Side-chain replacements in a minibinder against a resolvase-like protein

The target was a resolvase-like protein from Streptomycetaceae.

Target sequence: MEYTLNHSSADRTAMYLRCYPYDTSQMATHQKKLLRQARRLGLAEPVLYLDNGVRSFGPRPALEQFLQRSADGVYKVLLVTGLFVFSIHDNEARALAEGIRSFGCEIVELPSPTRFPATGVNGADLH

Starting binder sequence: MAKKLAKEIKEVLNEEQIKKVIEKLKEKLEEIFKRKGSLGEALLIVIDLIEKKMPPKEDVESLIKFIVLFIDIEEIKEVVKEYQ

Here is the predicted structure of the unmutated complex.
Amino acid sequence: MEYTLNHSSADRTAMYLRCYPYDTSQMATHQKKLLRQARRLGLAEPVLYLDNGVRSFGPRPALEQFLQRSADGVYKVLLVTGLFVFSIHDNEARALAEGIRSFGCEIVELPSPTRFPATGVNGADLH
Amino acid sequence: MAKKLAKEIKEVLNEEQIKKVIEKLKEKLEEIFKRKGSLGEALLIVIDLIEKKMPPKEDVESLIKFIVLFIDIEEIKEVVKEYQ
């Protein structure tokens, strides 16, 4: 494992992962993608918050720990694969995201993978 | 919309009345969230943290932004009228 010294101490970063059922390989894959995204954006190495093997409706001890620390101003950025890690219901996921943003913590999602689109031209520039 | 609604609430209610409105809206949210199990608990934690950690002038807007995701604006206005 290689360590780097290029993270900013002023910009503490977290990542949140949830998977059901429990799957260490899938979690490792997602963690790798989030770490790569953090490096791509010049963010500090993210602190991991993991609720592996947790259903959408199940207990979220790692999310709760993150929420407490975020409310204390510890993190400026949270990386997630998508807001769906919070909930399969959009209003719940958006509510959690709004709460996190209200603490001054920006949420960064992974870009959606491109599927074979109906139009190949407009995927990068459409609003 | 949530920002405008929060401003309107602050214009017609004093701080004590706003507290009562928020408590009533939290009661409505608790009914909605009890059906969601442990995720409902996380949602209530967010509300509690906004109230505890946000500056007093900014907490109403943040709370209303959260609440409108679950409760219709007209229902919120009816609750406000109860305390005017």

All structures and binding outcomes described here were predicted by computation, and none was measured experimentally.

1. The replacement A42I, in helix 3 of the binder, was predicted to be highly beneficial. Alanine had only grazed target L67 and L96, whereas isoleucine rested against target R60. Elsewhere, binder E41 no longer lay near the like-charged target E64, while binder K53 lost its salt bridge to target D72 and binder M54 its packing against target S102. The larger, branched side chain probably filled space that a methyl group had left open. This variant became the working design.

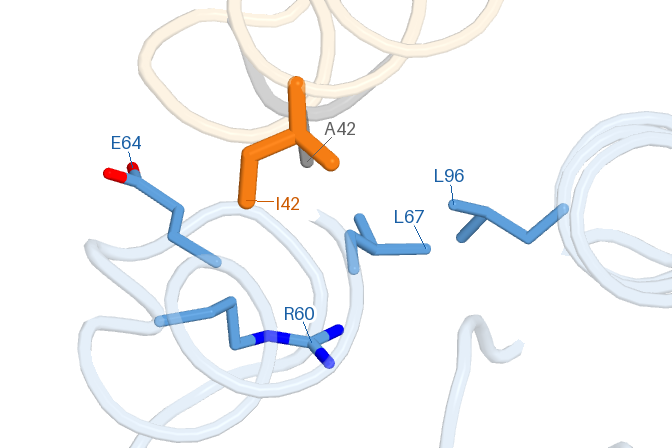
Binder replacement A42I, with the old side chain in gray, the new one in orange, and target R60, E64, L67 and L96 in blue. These views use one predicted model apiece and draw its polar contacts as dashes; the text follows the consensus of the predictions, so the two can differ.

2. Combining K36I, in the loop before helix 3, with F66Y, in helix 4, gave a far poorer predicted binder than the working design. Binder K36 had formed a salt bridge with target E92, and binder F66 had lain against target A95. The variant could not be placed reliably on the target, so its contacts were unknown. Loss of the charge pair or a hydroxyl at a nonpolar contact could have been responsible, and neither replacement was kept.

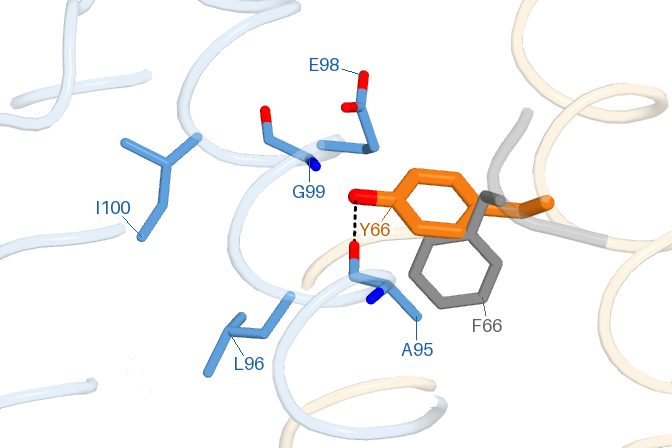
F66Y on the binder, beside target A95, L96, E98, G99 and I100.

3. L44A and I50F, both in helix 3, were together strongly disfavored by the calculation and were dropped. Binder L44 had made no consistent contact with the target, while binder I50 had sat against target G99 and F103. No dependable arrangement of the complex emerged. The phenyl ring may have been too bulky for that site, or alanine may have weakened the binder's own packing.

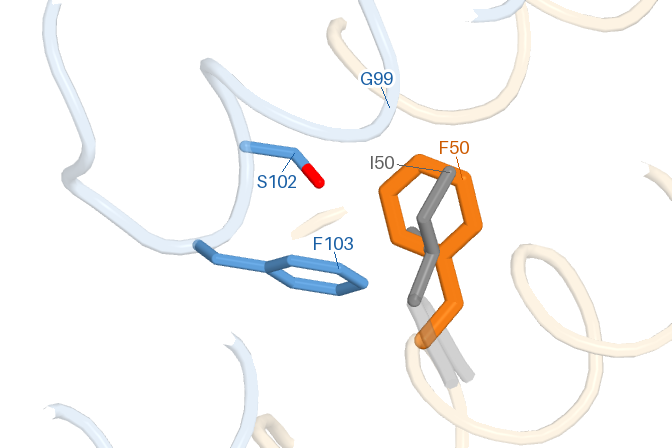
The binder's I50F site, with target G99, S102 and F103.

4. With L39P in helix 3 and F70V in helix 4, the design came out far behind in the prediction. Both original side chains had touched target E92, and binder F70 had also covered target N91 and A95. The new binding geometry was uncertain. Proline can distort a helix and valine covers much less surface than phenylalanine, so either could have contributed. The working design stayed as it was.

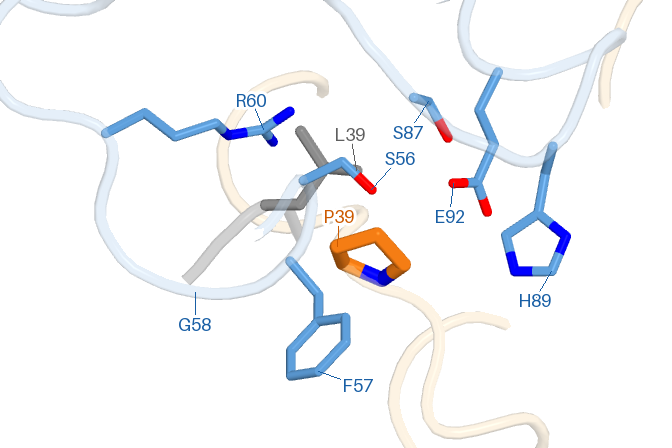
Binder L39P among target residues including F57, R60, S87, H89 and E92.

5. The modelled interaction got weaker when E51Y, in helix 3, was paired with Q84E, at the binder's C-terminus. Neither position had a persistent partner on the target before or after, so the contacts did not explain the result. The pair was set aside.

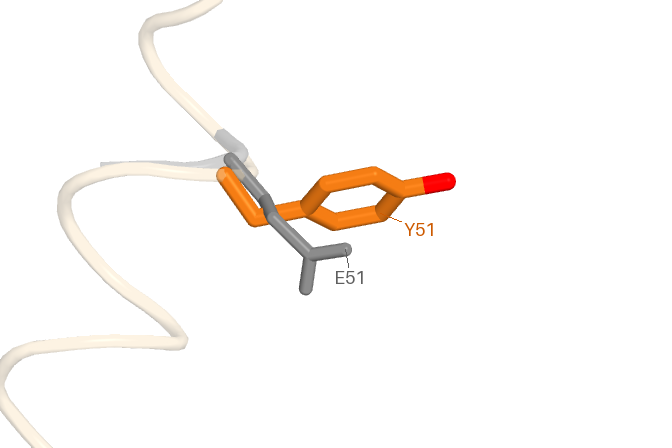
E51Y on the binder, with no target residue near enough to be drawn.

6. D59G and L69Q, both in helix 4, together gave a better predicted binder. Position 59 made no stable contact with the target in either form. Binder L69 had lain against target R94 and A95, with a backbone hydrogen bond to target N91. Glutamine preserved these contacts and added packing against N91 and a hydrogen bond to R94. A long side chain ending in an amide plausibly suited this polar patch, although its effect was not separated from that of D59G. Both replacements joined A42I in the working design.

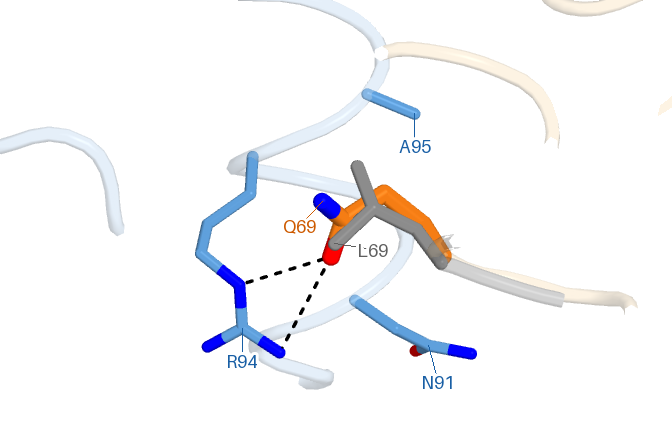
Binder L69Q, shown with target N91, R94 and A95.

7. M54K, in the loop after helix 3, was predicted to be neutral and was not adopted. Methionine had only brushed target S102, and lysine found no lasting partner. Nearby, binder I50 exchanged its contact with target F103 for contacts with target G99 and S102. Position 54 appeared to contribute little with either side chain.

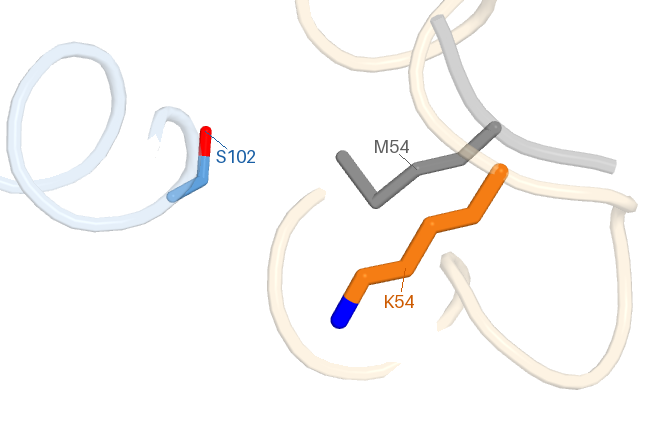
The binder's M54K site and target S102.

8. Q69T, in helix 4, made the modelled interaction much weaker. Threonine still touched target N91 and A95, but the backbone hydrogen bond to N91 was gone, as were the packing and hydrogen bond with target R94. Binder K65 also lost contact with target E98. Threonine was probably too short to reach R94 as leucine and glutamine had, and its β-branched shape is less suited to a helix. Glutamine was retained.

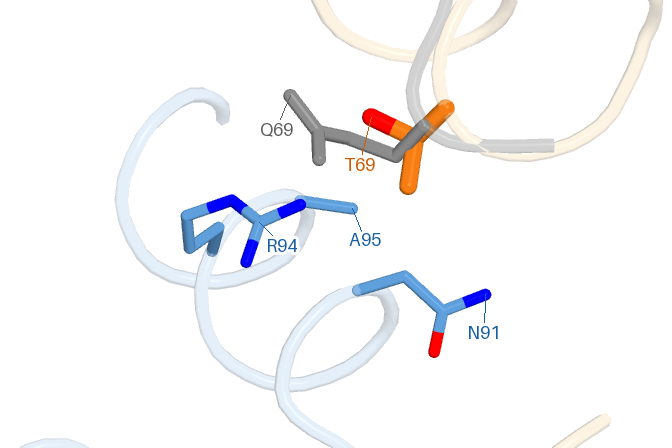
Q69T on the binder, next to target N91, R94 and A95.

9. The calculation strongly disfavored I50L, in helix 3. In the working design isoleucine rested on target F103. Leucine touched both F103 and target G99, and binder S62 gained a hydrogen bond to target S102. These added contacts did not account for the outcome, though the site may have been sensitive to where the side chain branched. Isoleucine stayed.

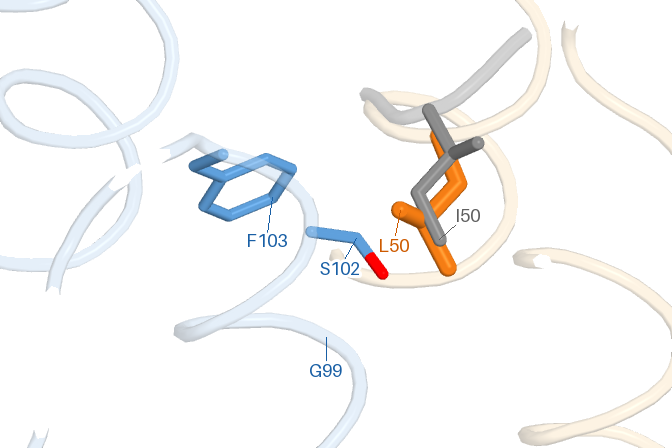
Binder I50L alongside target G99, S102 and F103.

10. S38F, in helix 3, and F70K, in helix 4, were jointly predicted to be highly deleterious and were not kept. Binder S38 had skimmed the target loop at F57, G58 and P59, while binder F70 had covered target N91, E92 and A95. The prediction settled on no trustworthy placement of the variant. Crowding at the loop and the exchange of an interface ring for a charge were both possible causes.

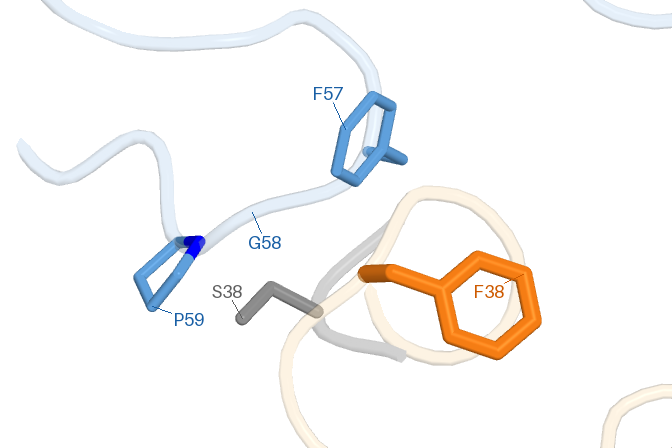
S38F on the binder, with target F57, G58 and P59.

11. L43P, within helix 3, fell far behind the working design in the prediction. Leucine had made a hydrophobic contact with target L96, which proline did not maintain. Binder I42 shifted from target L63 to L96, and binder K36 lost both its packing and its salt bridge with target E92. Proline lacks the amide hydrogen that a helix needs, so it may have disturbed the backbone as well as removing nonpolar surface. Leucine was kept.

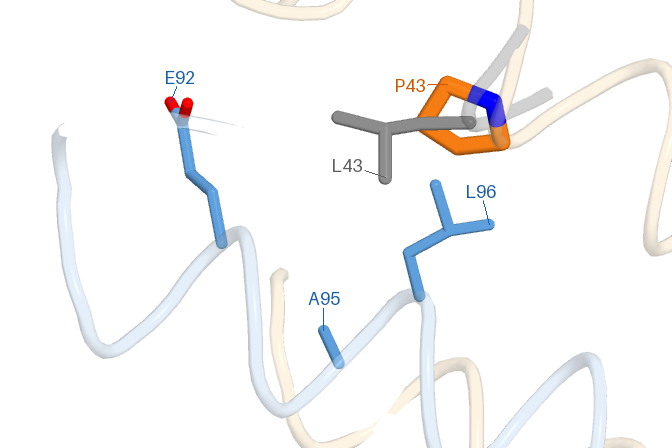
The binder's L43P site, with target E92, A95 and L96.

12. A far poorer predicted binder resulted from F66R, in helix 4, and it was discarded. The phenyl ring had rested on target A95, whereas with arginine the complex was too uncertain for contacts to be assigned. The small nonpolar side chain of A95 presumably offered a charged group nothing to compensate for the water it would have to shed.

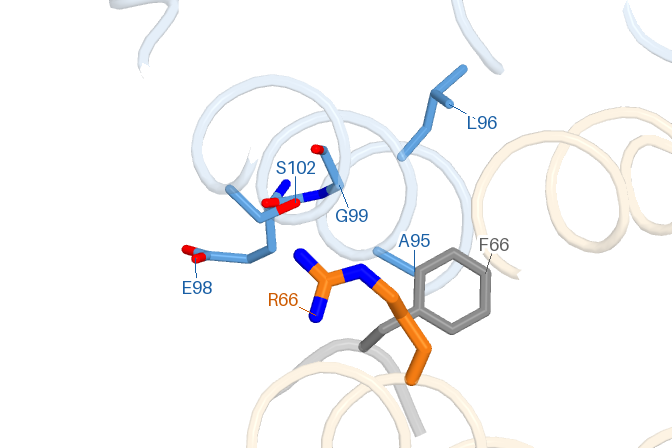
Binder F66R near target A95, L96, E98, G99 and S102.

13. K36R, in the loop before helix 3, came out about level in the prediction. Arginine kept the salt bridge to target E92, lost lysine's packing against that residue, and added a hydrogen bond to target H89. Either positive side chain seemed able to serve here, and the working design retained lysine.

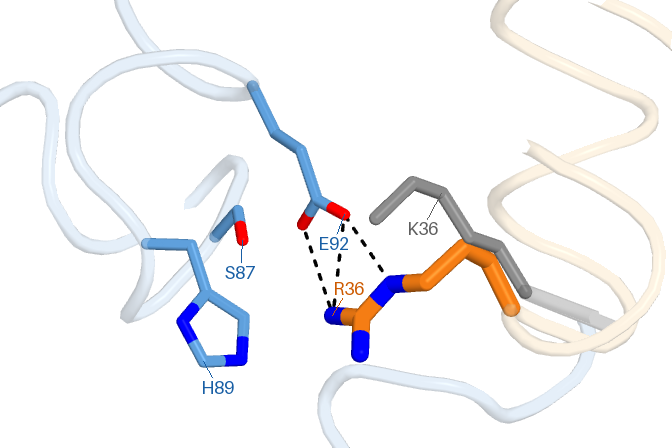
K36R on the binder, shown with target S87, H89 and E92.

14. The helix 4 replacement F66K was predicted to be strongly deleterious. As with arginine, no reliable complex was obtained once the ring that lay against target A95 had been removed. The two results suggested that this site preferred a nonpolar side chain to a flexible, positive one, even with the acidic target E98 nearby. Phenylalanine remained.

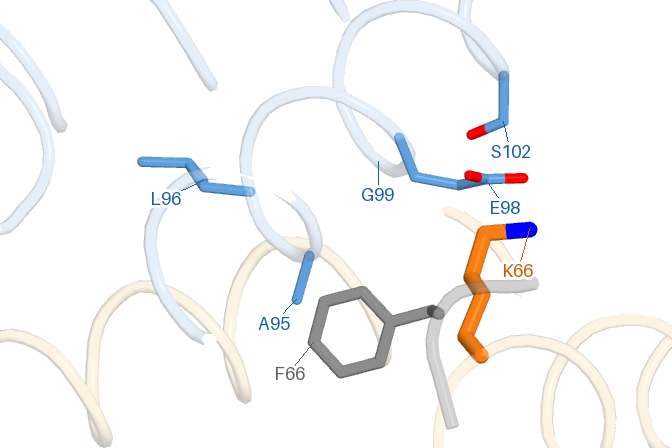
The binder's F66K site beside target A95, L96, E98, G99 and S102.

15. S38M in helix 3, together with K65Y in helix 4, was disfavored by the calculation. Where serine had made only glancing contact, methionine lay against target G58 and P59, and its backbone formed a hydrogen bond with that of target F57. Tyrosine touched target E98, as lysine had. The contacts gave no clear explanation, although removing a positive charge beside E98 may have carried a cost. Neither replacement was carried forward.

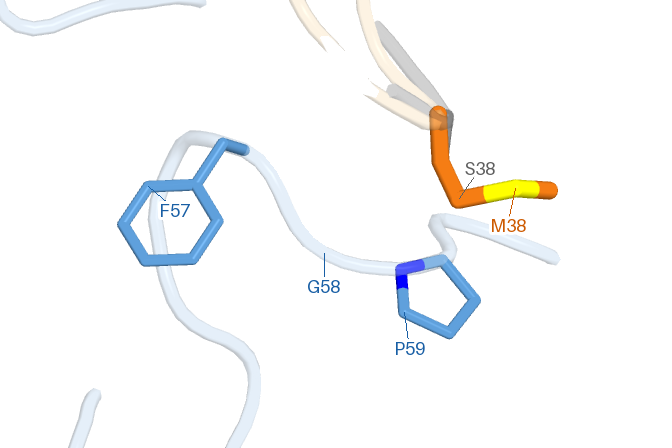
Binder S38M, with target F57, G58 and P59.

16. The modelled interaction became much weaker with V46Y in helix 3 and F66Y in helix 4. Binder V46 had contacted target L67, whereas Y46 lay against target G99 and F103 and hydrogen-bonded to target S102. Binder Y66 stayed on target A95. Binder I42 and L43 gained contacts with target L96 and E92, respectively, but binder K65 left target E98 and binder Q69 lost its packing against target N91 and R94. The added bulk may have shifted how the two helices sat, though neither tyrosine was tested alone. Both were dropped.

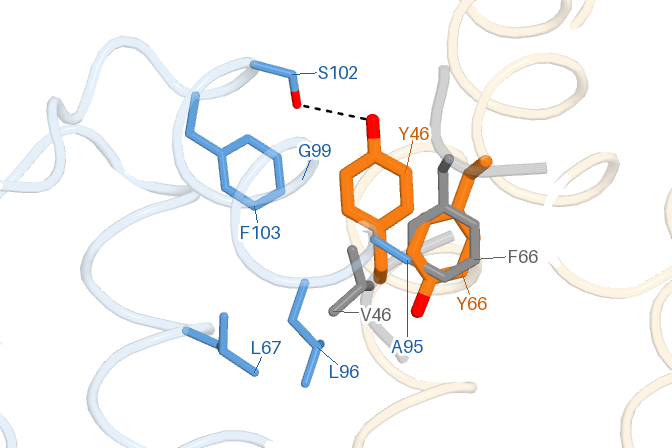
V46Y and F66Y on the binder, among target L67, A95, L96, G99, S102 and F103.

17. S62R and Q69D, both in helix 4, put the design far behind in the prediction and were not retained. Serine had scarcely reached target S102, while arginine lay against it and hydrogen-bonded to its backbone. Aspartate still touched target N91 and formed a salt bridge with target R94, and binder I42 gained contact with target L96. However, position 69 lost its backbone hydrogen bond to N91 and its packing against R94 and target A95. As with threonine, a short side chain may have fitted poorly, but S62R could also have been responsible.

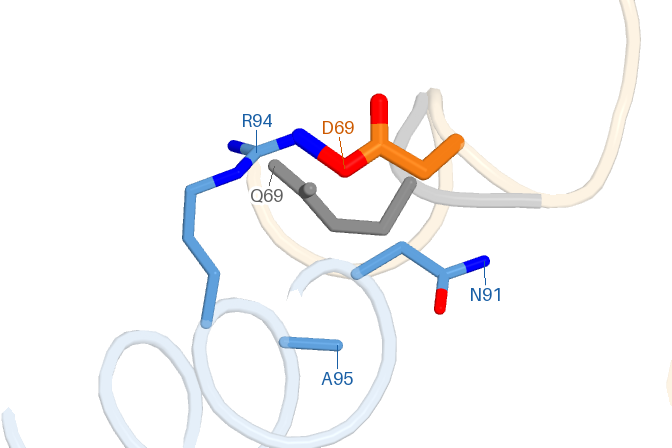
The binder's Q69D site, with target N91, R94 and A95.

18. F70R, in helix 4, was heavily disfavored by the calculation. Arginine made only marginal contact with target N91, E92 and A95, all of which the ring had covered. Binder K36 lost its packing and salt bridge with E92, and binder Q69 its backbone hydrogen bond to N91. Phenylalanine, which was kept, therefore seemed to support the neighboring polar contacts as well as its own, in keeping with the paired steps that placed valine or lysine here.

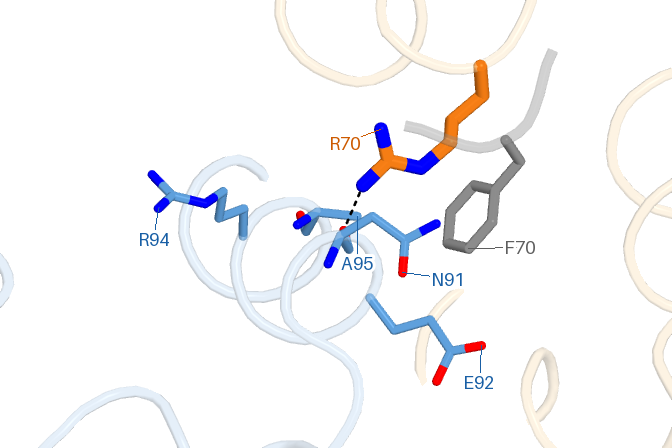
Binder F70R next to target N91, E92, R94 and A95.

19. With L43N, in helix 3, the design was a much poorer predicted binder. Asparagine lost leucine's contact with target L96 and only grazed target E92. Binder S38 and the backbone of binder L39 gained hydrogen bonds to E92, but binder K36 lost its packing and salt bridge there, and binder I42 left target L63. Proline had caused similar losses, suggesting that hydrophobic contact with L96 helped to seat this end of the helix. Leucine was retained.

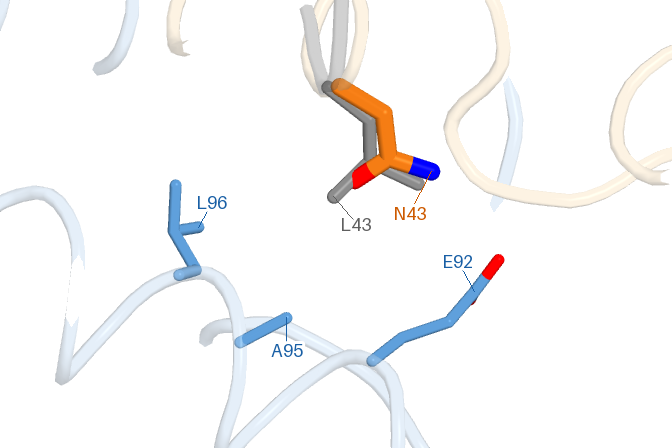
L43N on the binder, alongside target E92, A95 and L96.

The best variant in the series was the working design from step 6, which carried A42I, D59G and L69Q. It came out far ahead of the starting design in the prediction, and its interface was modelled with confidence.

Final binder sequence: MAKKLAKEIKEVLNEEQIKKVIEKLKEKLEEIFKRKGSLGEILLIVIDLIEKKMPPKEGVESLIKFIVQFIDIEEIKEVVKEYQ

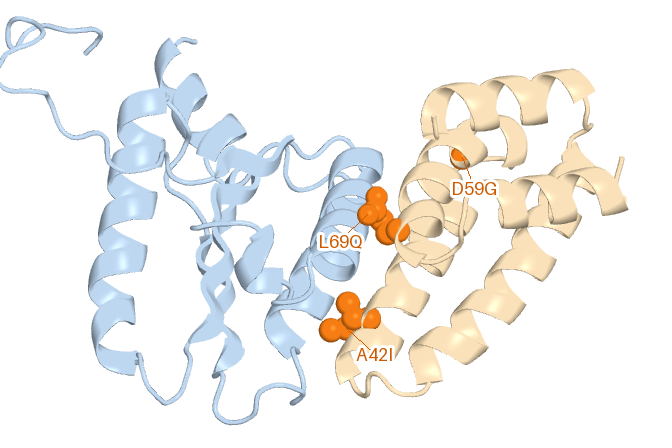
The whole final complex, with the target in pale blue, the binder in pale orange, and the replacements A42I, D59G and L69Q as orange spheres.

Overall, the predictions favored a largely hydrophobic face on helices 3 and 4. On helix 3 this meant aliphatic side chains: binder I42 against target R60 and L63, binder L43 against target L96, binder V46 against target L67, and binder I50 against target F103. Size and shape both mattered, since isoleucine was strongly preferred to alanine at position 42 and to leucine at position 50. The face also included binder L39 on target E92, binder I45 on target E64, and binder L49 on target L67, A71 and F103, though none of these was varied alone.

On helix 4, the calculation favored phenylalanine at positions 66 and 70, both meeting target A95, with the latter also covering target N91 and E92. At position 69 it favored glutamine, long enough to lie against target R94 and hydrogen-bond to it. Binder K65 bordered target E98, and either lysine or arginine at binder position 36 paired with target E92.

The predictions disfavored positive charges in place of the two rings, proline or asparagine at position 43, and short side chains at position 69. Variants with aromatic residues at positions 38, 46 or 50 also fell far behind, although each carried a second replacement. Extra hydrogen bonds or salt bridges did not ensure stronger predicted binding, particularly when existing packing was lost.